Shaping a minibinder for a bacterial Aha1-like protein

The target was a bacterial Activator of Hsp90 ATPase homologue 1/2-like C-terminal domain-containing protein.

Target sequence: MDRITVKTSVQADINTVWNYWTKPEHITNWNFATDEWCCPRAENNLQPNKKFSWRMEAKDGSMGFDFEGTYDKIVEKELISYKMSDGRKVDIEFTQNGNEIQVSETFDAEGKNTDEQQRAGWQAILENFKKYVESE

Starting minibinder, 67 residues: MSKKLKKLLKIADKQFKGKDPEQKKDFKNFLKVFDKKGKLKELREKLAFIPGSSFFNDLFDKVEKVL

In silico complex, binder last:
């Protein structure tokens, strides 16, 4: 199983980055890959063996679905691990680097779409997260 | 409703038989909207960029065999 890593560096403290990553009222502001999509609601029970559900919708109303997963491991302000509904694993690491926090996502690739398509989508959301946190 | 769309909706019904009713509703709406636009062949590509959409990959395979 091929794994893909995307990452960004956020000019903010770890408490802000963690809160903005994990709280539903923030997730809905950054969790979309392009300006044509939005995340109108999020549920996030951030505990091992508990679930999240993030609603993904095209702004023109043409499409919508729930992105869901189950958390495996959580180390506050350091690590979040979960499995997507199809069983693919995701590891999210938060690392202090000077005045920035590096956020790194490593996920199991799926075999139907190219690695480049997958990387581009995951990276785009991560860049939206960076922009959202830094605009506050 | 077109005969092709009716066939595709039945495929979705079979795939989700007894499970995931919200995801079934979402996928059937994908089919209806893209059929109305004449863009059923672009369905997978439109969603490929969106994390989490891989849940529908088996259905995309079945739809593409009909197209």
């Amino acid at each position: 199983m091929d794994r893909i890593t995307v990452k960004t560096s956020v000019q903010a403290d770890i408490n802000t980055v963690w809160n903005y990553w994990t709280k539903p009222e923030h997730i809905t502001n950054w969790n979309f890959a392009t300006d044509e999509w939005c995340c109108p609601r999020a549920e996030n029970n951030l505990q091992p063996n508990k679930k999240f559900s993030w609603r993904m919708e095209a702004k023109d109303g043409s499409m919508g679905f729930d992105f869901e997963g189950t958390y495996d491991k959580i180390v506050e302000k350091e690590l979040i691990s979960y499995k997507m509904s199809d069983g693919r694993k995701v590891d999210i690491e938060f690392t202090q680097n000077g005045n920035e926090i590096q956020v790194s996502e490593t996920f199991d690739a799926e075999g139907k779409n190219t690695d480049e398509q997958q990387r581009a989508g995951w990276q785009a959301i991560l860049e939206n997260f960076k922009k959202y946190v830094e605009s506050e | 409703m077109s005969k092709k769309l009716k066939k595709l909706l039945k495929i979705a019904d079979k795939q989700f038989k007894g499970k995931d009713p919200e995801q079934k509703k979402d996928f059937k709406n994908f089919l209806k909207v893209f059929d109305k636009k004449g863009k059923l062949k672009e369905l997978r590509e439109k969603l490929a960029f969106i994390p989490g959409s891989s849940f529908f990959n088996d259905l995309f395979d079945k739809v593409e065999k009909v197209l």

Every structure and outcome described here was predicted, and none rests on a binding measurement.

The first design made the replacements R44L/F49W in helix 3 of the starting binder, the initial baseline. R44 had grazed the target's K112 and N113, while F49 lay against its A33 and T34. The calculation disfavored the pair. L44 had no stable partner, while W49 kept the old contacts and reached the target's Q117 and G121. Broader contact evidently did not guarantee improvement, though neither replacement could be blamed alone.

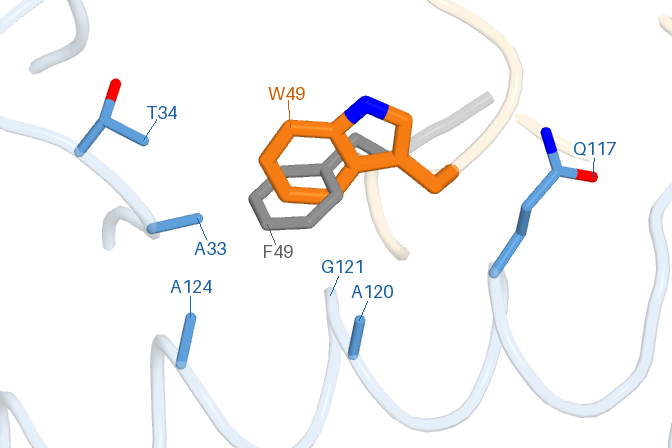
F49W near target A33, T34, Q117 and G121, with the old side chain gray, the new one orange and target residues blue. Here and below, any dashes link polar atoms that lie close in one sampled model; the description keeps to bonds found in a majority of the models.

In helix 4, D61L replaced an aspartate that formed a salt bridge with the target's K112. It was computed to be about neutral, and the baseline stayed. Leucine rested against the same lysine, suggesting that the bridge was worth little or that nonpolar contact made up for it.

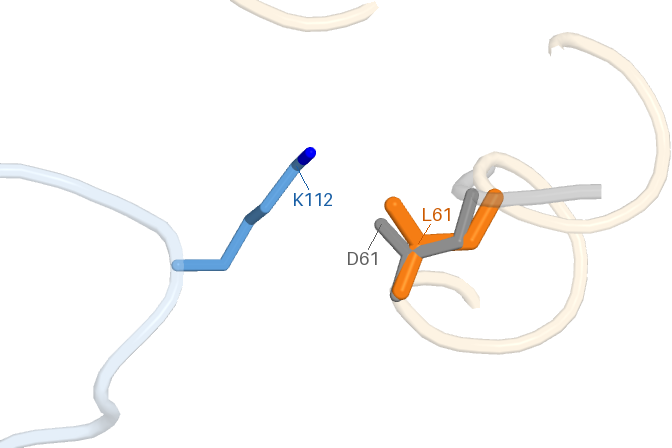
D61L beside target K112.

A48L/F56G enlarged a helix 3 alanine touching target N113 and removed a helix 4 ring touching target F65. This was strongly disfavored by the calculation. The binder could no longer be placed reliably. Glycine may have left a cavity and loosened its helix, or leucine may have crowded its neighbors.

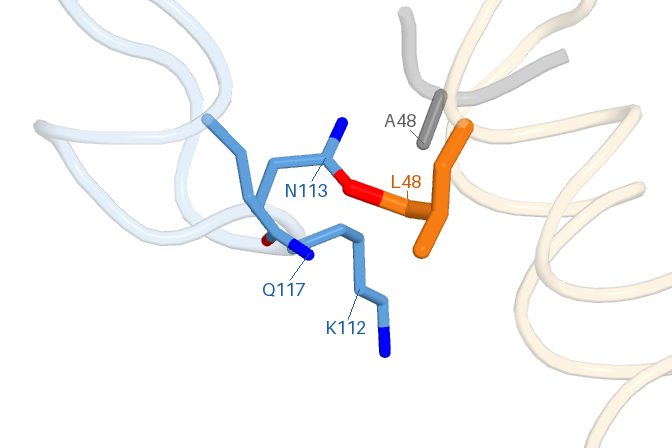
A48L near target K112, N113 and Q117.

D26R reversed a charge in helix 2, where the aspartate paired with the target's R55 and lay against its G64 and F65. The replacement was computed to be unfavorable. The new arginine sat near R55, and the binder shifted, with its F30 and F34 losing contact with target M63. Trading attraction for repulsion was a likely cause.

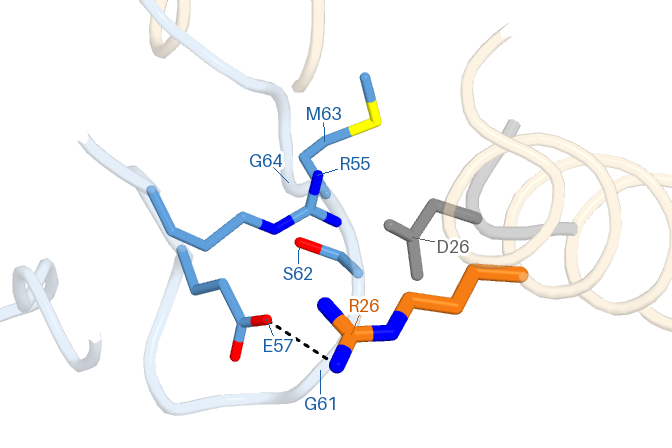
D26R near target R55, M63 and G64, with the old binder laid onto the new pose.

D61R put arginine in place of the aspartate paired with target K112. The calculation disfavored it. Arginine still touched the lysine but brought positive charges together. Since leucine had been tolerated here, repulsion explained the result better than loss of the salt bridge did.

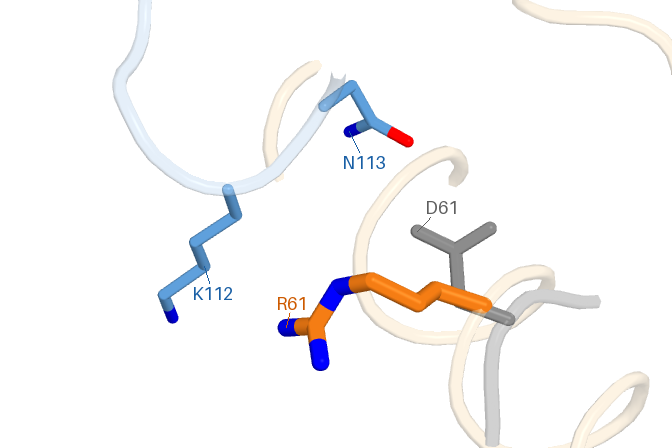
D61R near target K112 and N113, with the old binder laid onto the new pose.

Q23R changed a helix 2 glutamine that only brushed the target's E68. It was computed to be favorable and became the baseline. Arginine formed a salt bridge with E68 and a hydrogen bond to target S85, probably because it offered both the reach and the positive charge that glutamine lacked.

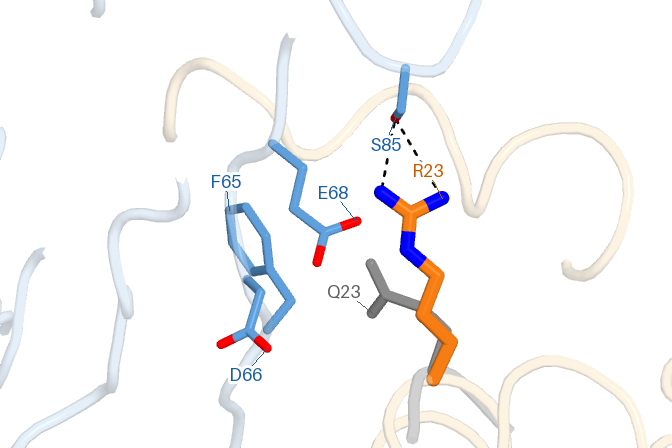
Q23R with target E68 and S85.

Farther along helix 2, V33N swapped a valine resting on target S62 for a polar amide. The calculation disfavored this by a wide margin. Asparagine still touched S62, while the binder's L47 lost contact with target F65. Partly burying an amide may have been costly, but the contacts did not explain so large an effect.

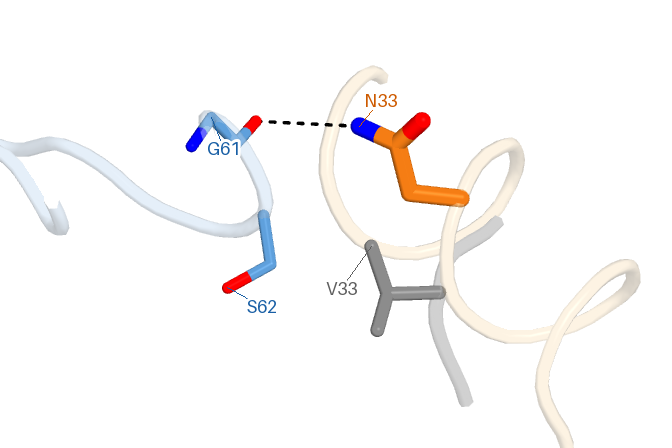
V33N beside target G61 and S62.

S54W replaced a helix 4 serine that hydrogen-bonded to the target's D86 and R88 and touched its E110. The design was computed to be unfavorable. Tryptophan spread across those residues and the target's M84 and S85, but the hydrogen bonds vanished, and binder A48 left target N113. This charged patch seemed to suit a small hydroxyl better than a broad ring.

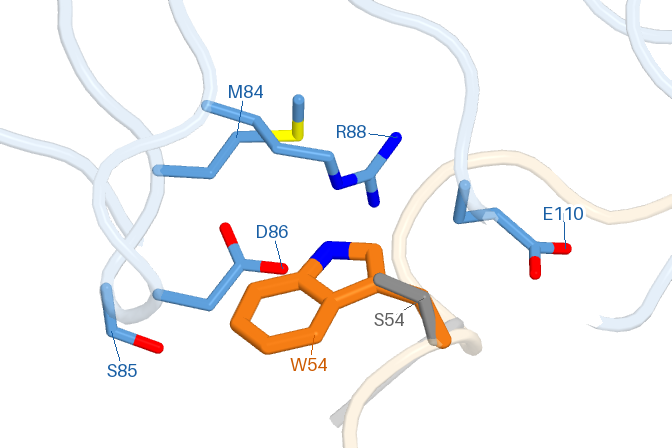
S54W among target M84, S85, D86, R88 and E110.

G52F/S53W placed aromatic rings where the binder's loop entered helix 4. G52 had skimmed the target's F65 and F67, and S53 had leaned on F65. The calculation strongly disfavored the combination. F52 reached the target's M56, F67, W122 and I125, and W53 stayed on F65, but binder L47 lost its contacts with target W37, M63 and F65. The added bulk probably displaced existing packing.

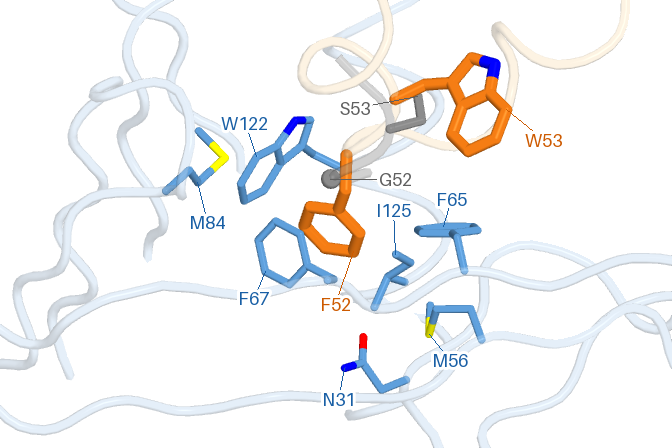
G52F/S53W among target M56, F65, F67, W122 and I125.

S54K exchanged the serine bonded to target D86 and R88 for lysine. It was computed to be highly unfavorable, and no dependable binding arrangement emerged. Although the target's D86 and E110 were acidic, lysine may have been too long for the site and repelled by R88. As with tryptophan, a larger residue failed to stand in for serine.

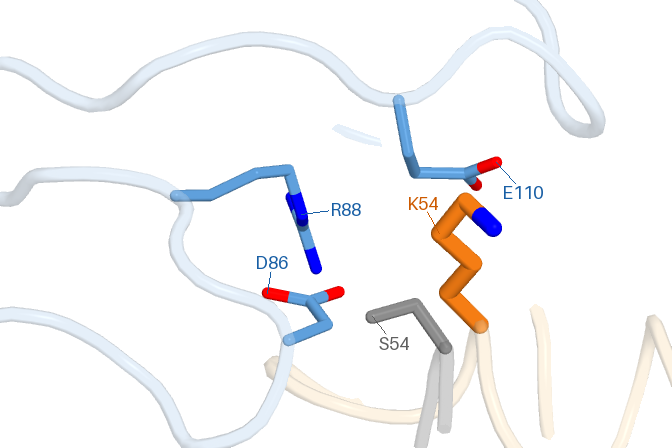
S54K near target D86, R88 and E110.

R23A/L43Y removed the arginine linked to target E68 and S85 and changed a helix 3 leucine that lightly touched target M63. The pair was disfavored by the calculation. Alanine made no lasting contact, tyrosine merely grazed target S62, and binder N57 lost its hydrogen bond to target E110. Given the earlier gain from Q23R, losing arginine was a plausible cause, though tyrosine may have contributed.

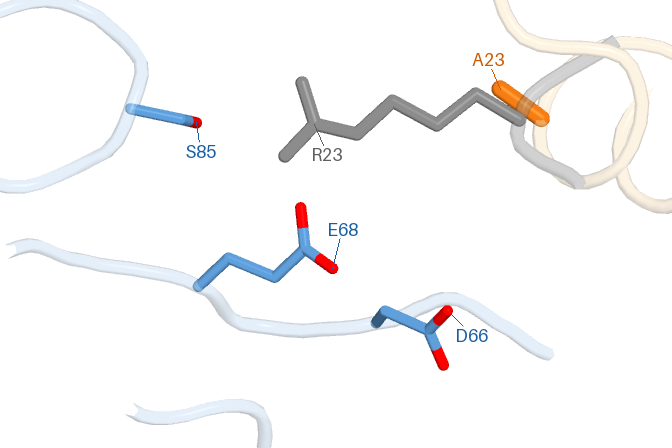
R23A near target D66, E68 and S85.

D26N kept roughly the shape of the aspartate that bridged to target R55 and touched target G64, but removed its charge. This was computed to be very unfavorable, leaving the binder's placement uncertain. Together with D26R, it pointed to a need for negative charge here. The contacts did not reveal why the neutral residue fared worse than the positive one.

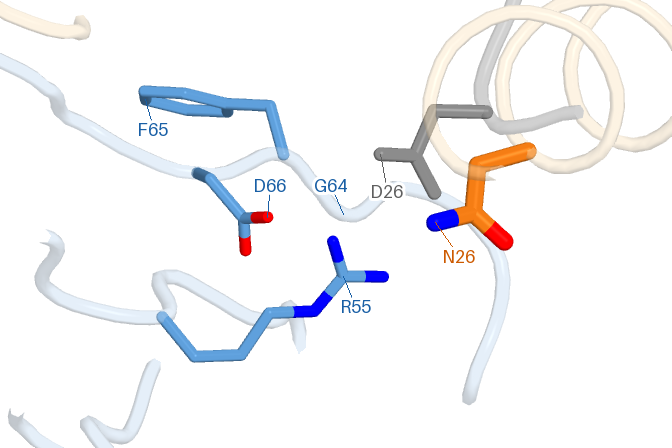
D26N near target R55 and G64, with the variant laid onto the earlier design's pose.

F30M replaced a helix 2 phenylalanine that sat against the target's M63. The calculation strongly favored it, and it joined R23 in the baseline. Methionine kept that contact, while binder L43 settled against M63 and binder F34 reached target S62. A flexible nonpolar chain probably let its neighbors fit around this target loop better than a rigid ring had.

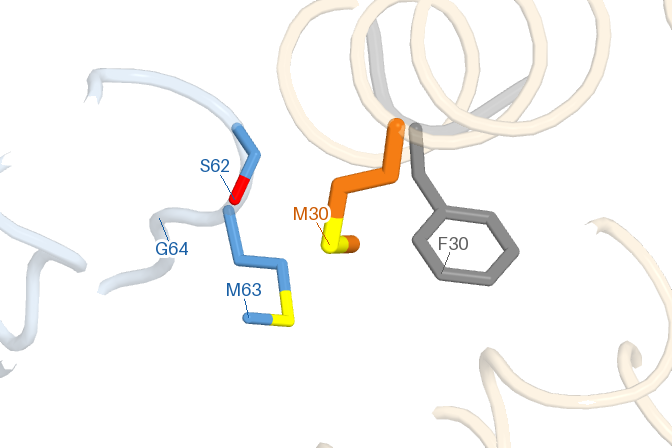
F30M beside target S62, M63 and G64.

F16Y/F55I altered two phenylalanines: F16 in helix 1 had no persistent target contact, and F55 in helix 4 brushed target S85 and D86. The design was computed to be favorable, and both replacements were carried forward. Y16 stayed off the interface, while I55 lay against target F65. That nonpolar contact may have helped, but an effect of tyrosine within the binder could not be excluded.

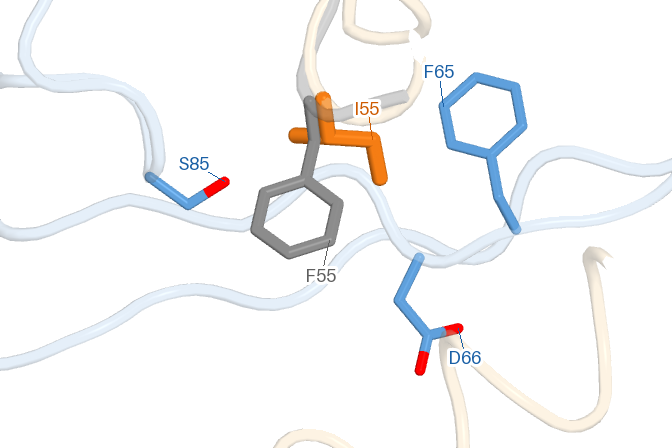
F55I near target F65, D66 and S85.

K46R/F56N changed a helix 3 lysine lying on target M63 and the helix 4 ring lying on target F65. It was heavily disfavored by the calculation. Arginine preserved the M63 contact, but asparagine scarcely reached F65, and binder R23 lost its salt bridge to target E68. Losing the ring seemed the likelier cause, echoing A48L/F56G, although neither design isolated it.

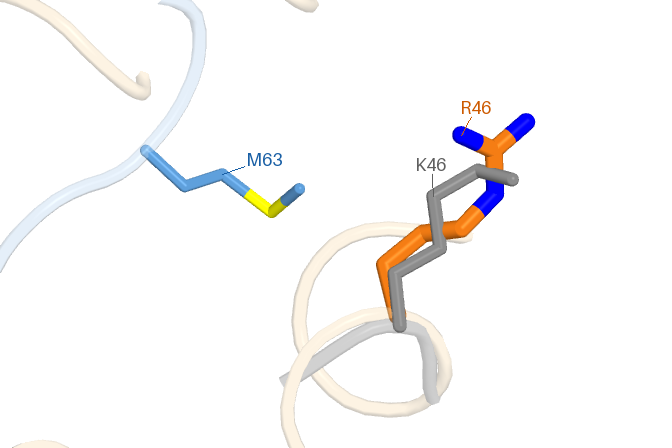
K46R beside target M63.

M30F restored phenylalanine where the baseline's methionine touched target M63. The reversal was computed to be unfavorable. The ring contacted target M63 and G64, but binder F34 lost target S62 and binder I50 lost target M56. This again suggested that methionine helped the surrounding residues fit.

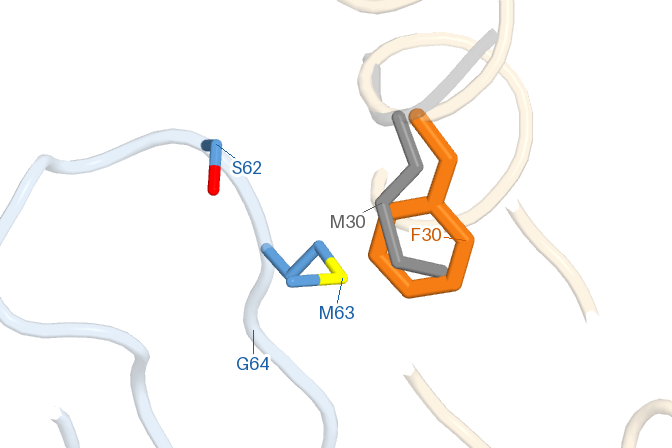
M30F beside target S62, M63 and G64.

The best design overall carried F16Y/Q23R/F30M/F55I. The calculation strongly favored it over the start, and its interface was predicted with confidence.

Final sequence: MSKKLKKLLKIADKQYKGKDPERKKDFKNMLKVFDKKGKLKELREKLAFIPGSSIFNDLFDKVEKVL

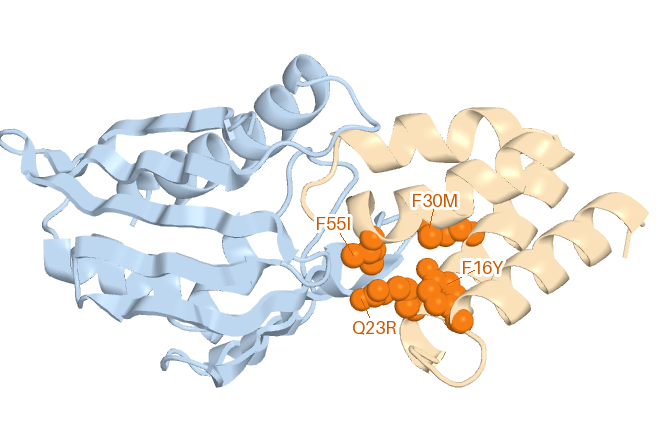
The final complex, with the target pale blue, the binder pale orange and the side chains of F16Y/Q23R/F30M/F55I as orange spheres.

The predictions favored a closely fitted, mostly nonpolar center. The binder's M30, V33, F34 and L43 gathered around the target's S62 and M63, with methionine preferred to phenylalanine at 30 and valine to asparagine at 33. Binder L47, I50, I55 and F56 covered target F65. Nearby, binder F49 lay on target A33 and T34, and binder P51, which was never varied, met target W122 and I125.

Around that center, the predictions favored matched polar partners: arginine at 23 for target E68 and S85, aspartate at 26 for target R55, and a small serine at 54 for target D86 and R88. Position 61 accepted aspartate or leucine. They argued against positive charge facing the target's R55 or K112 and against large residues at 54. On the evidence of paired replacements only, they also discouraged bulky rings at 52 and 53 together and the loss of the ring at 56.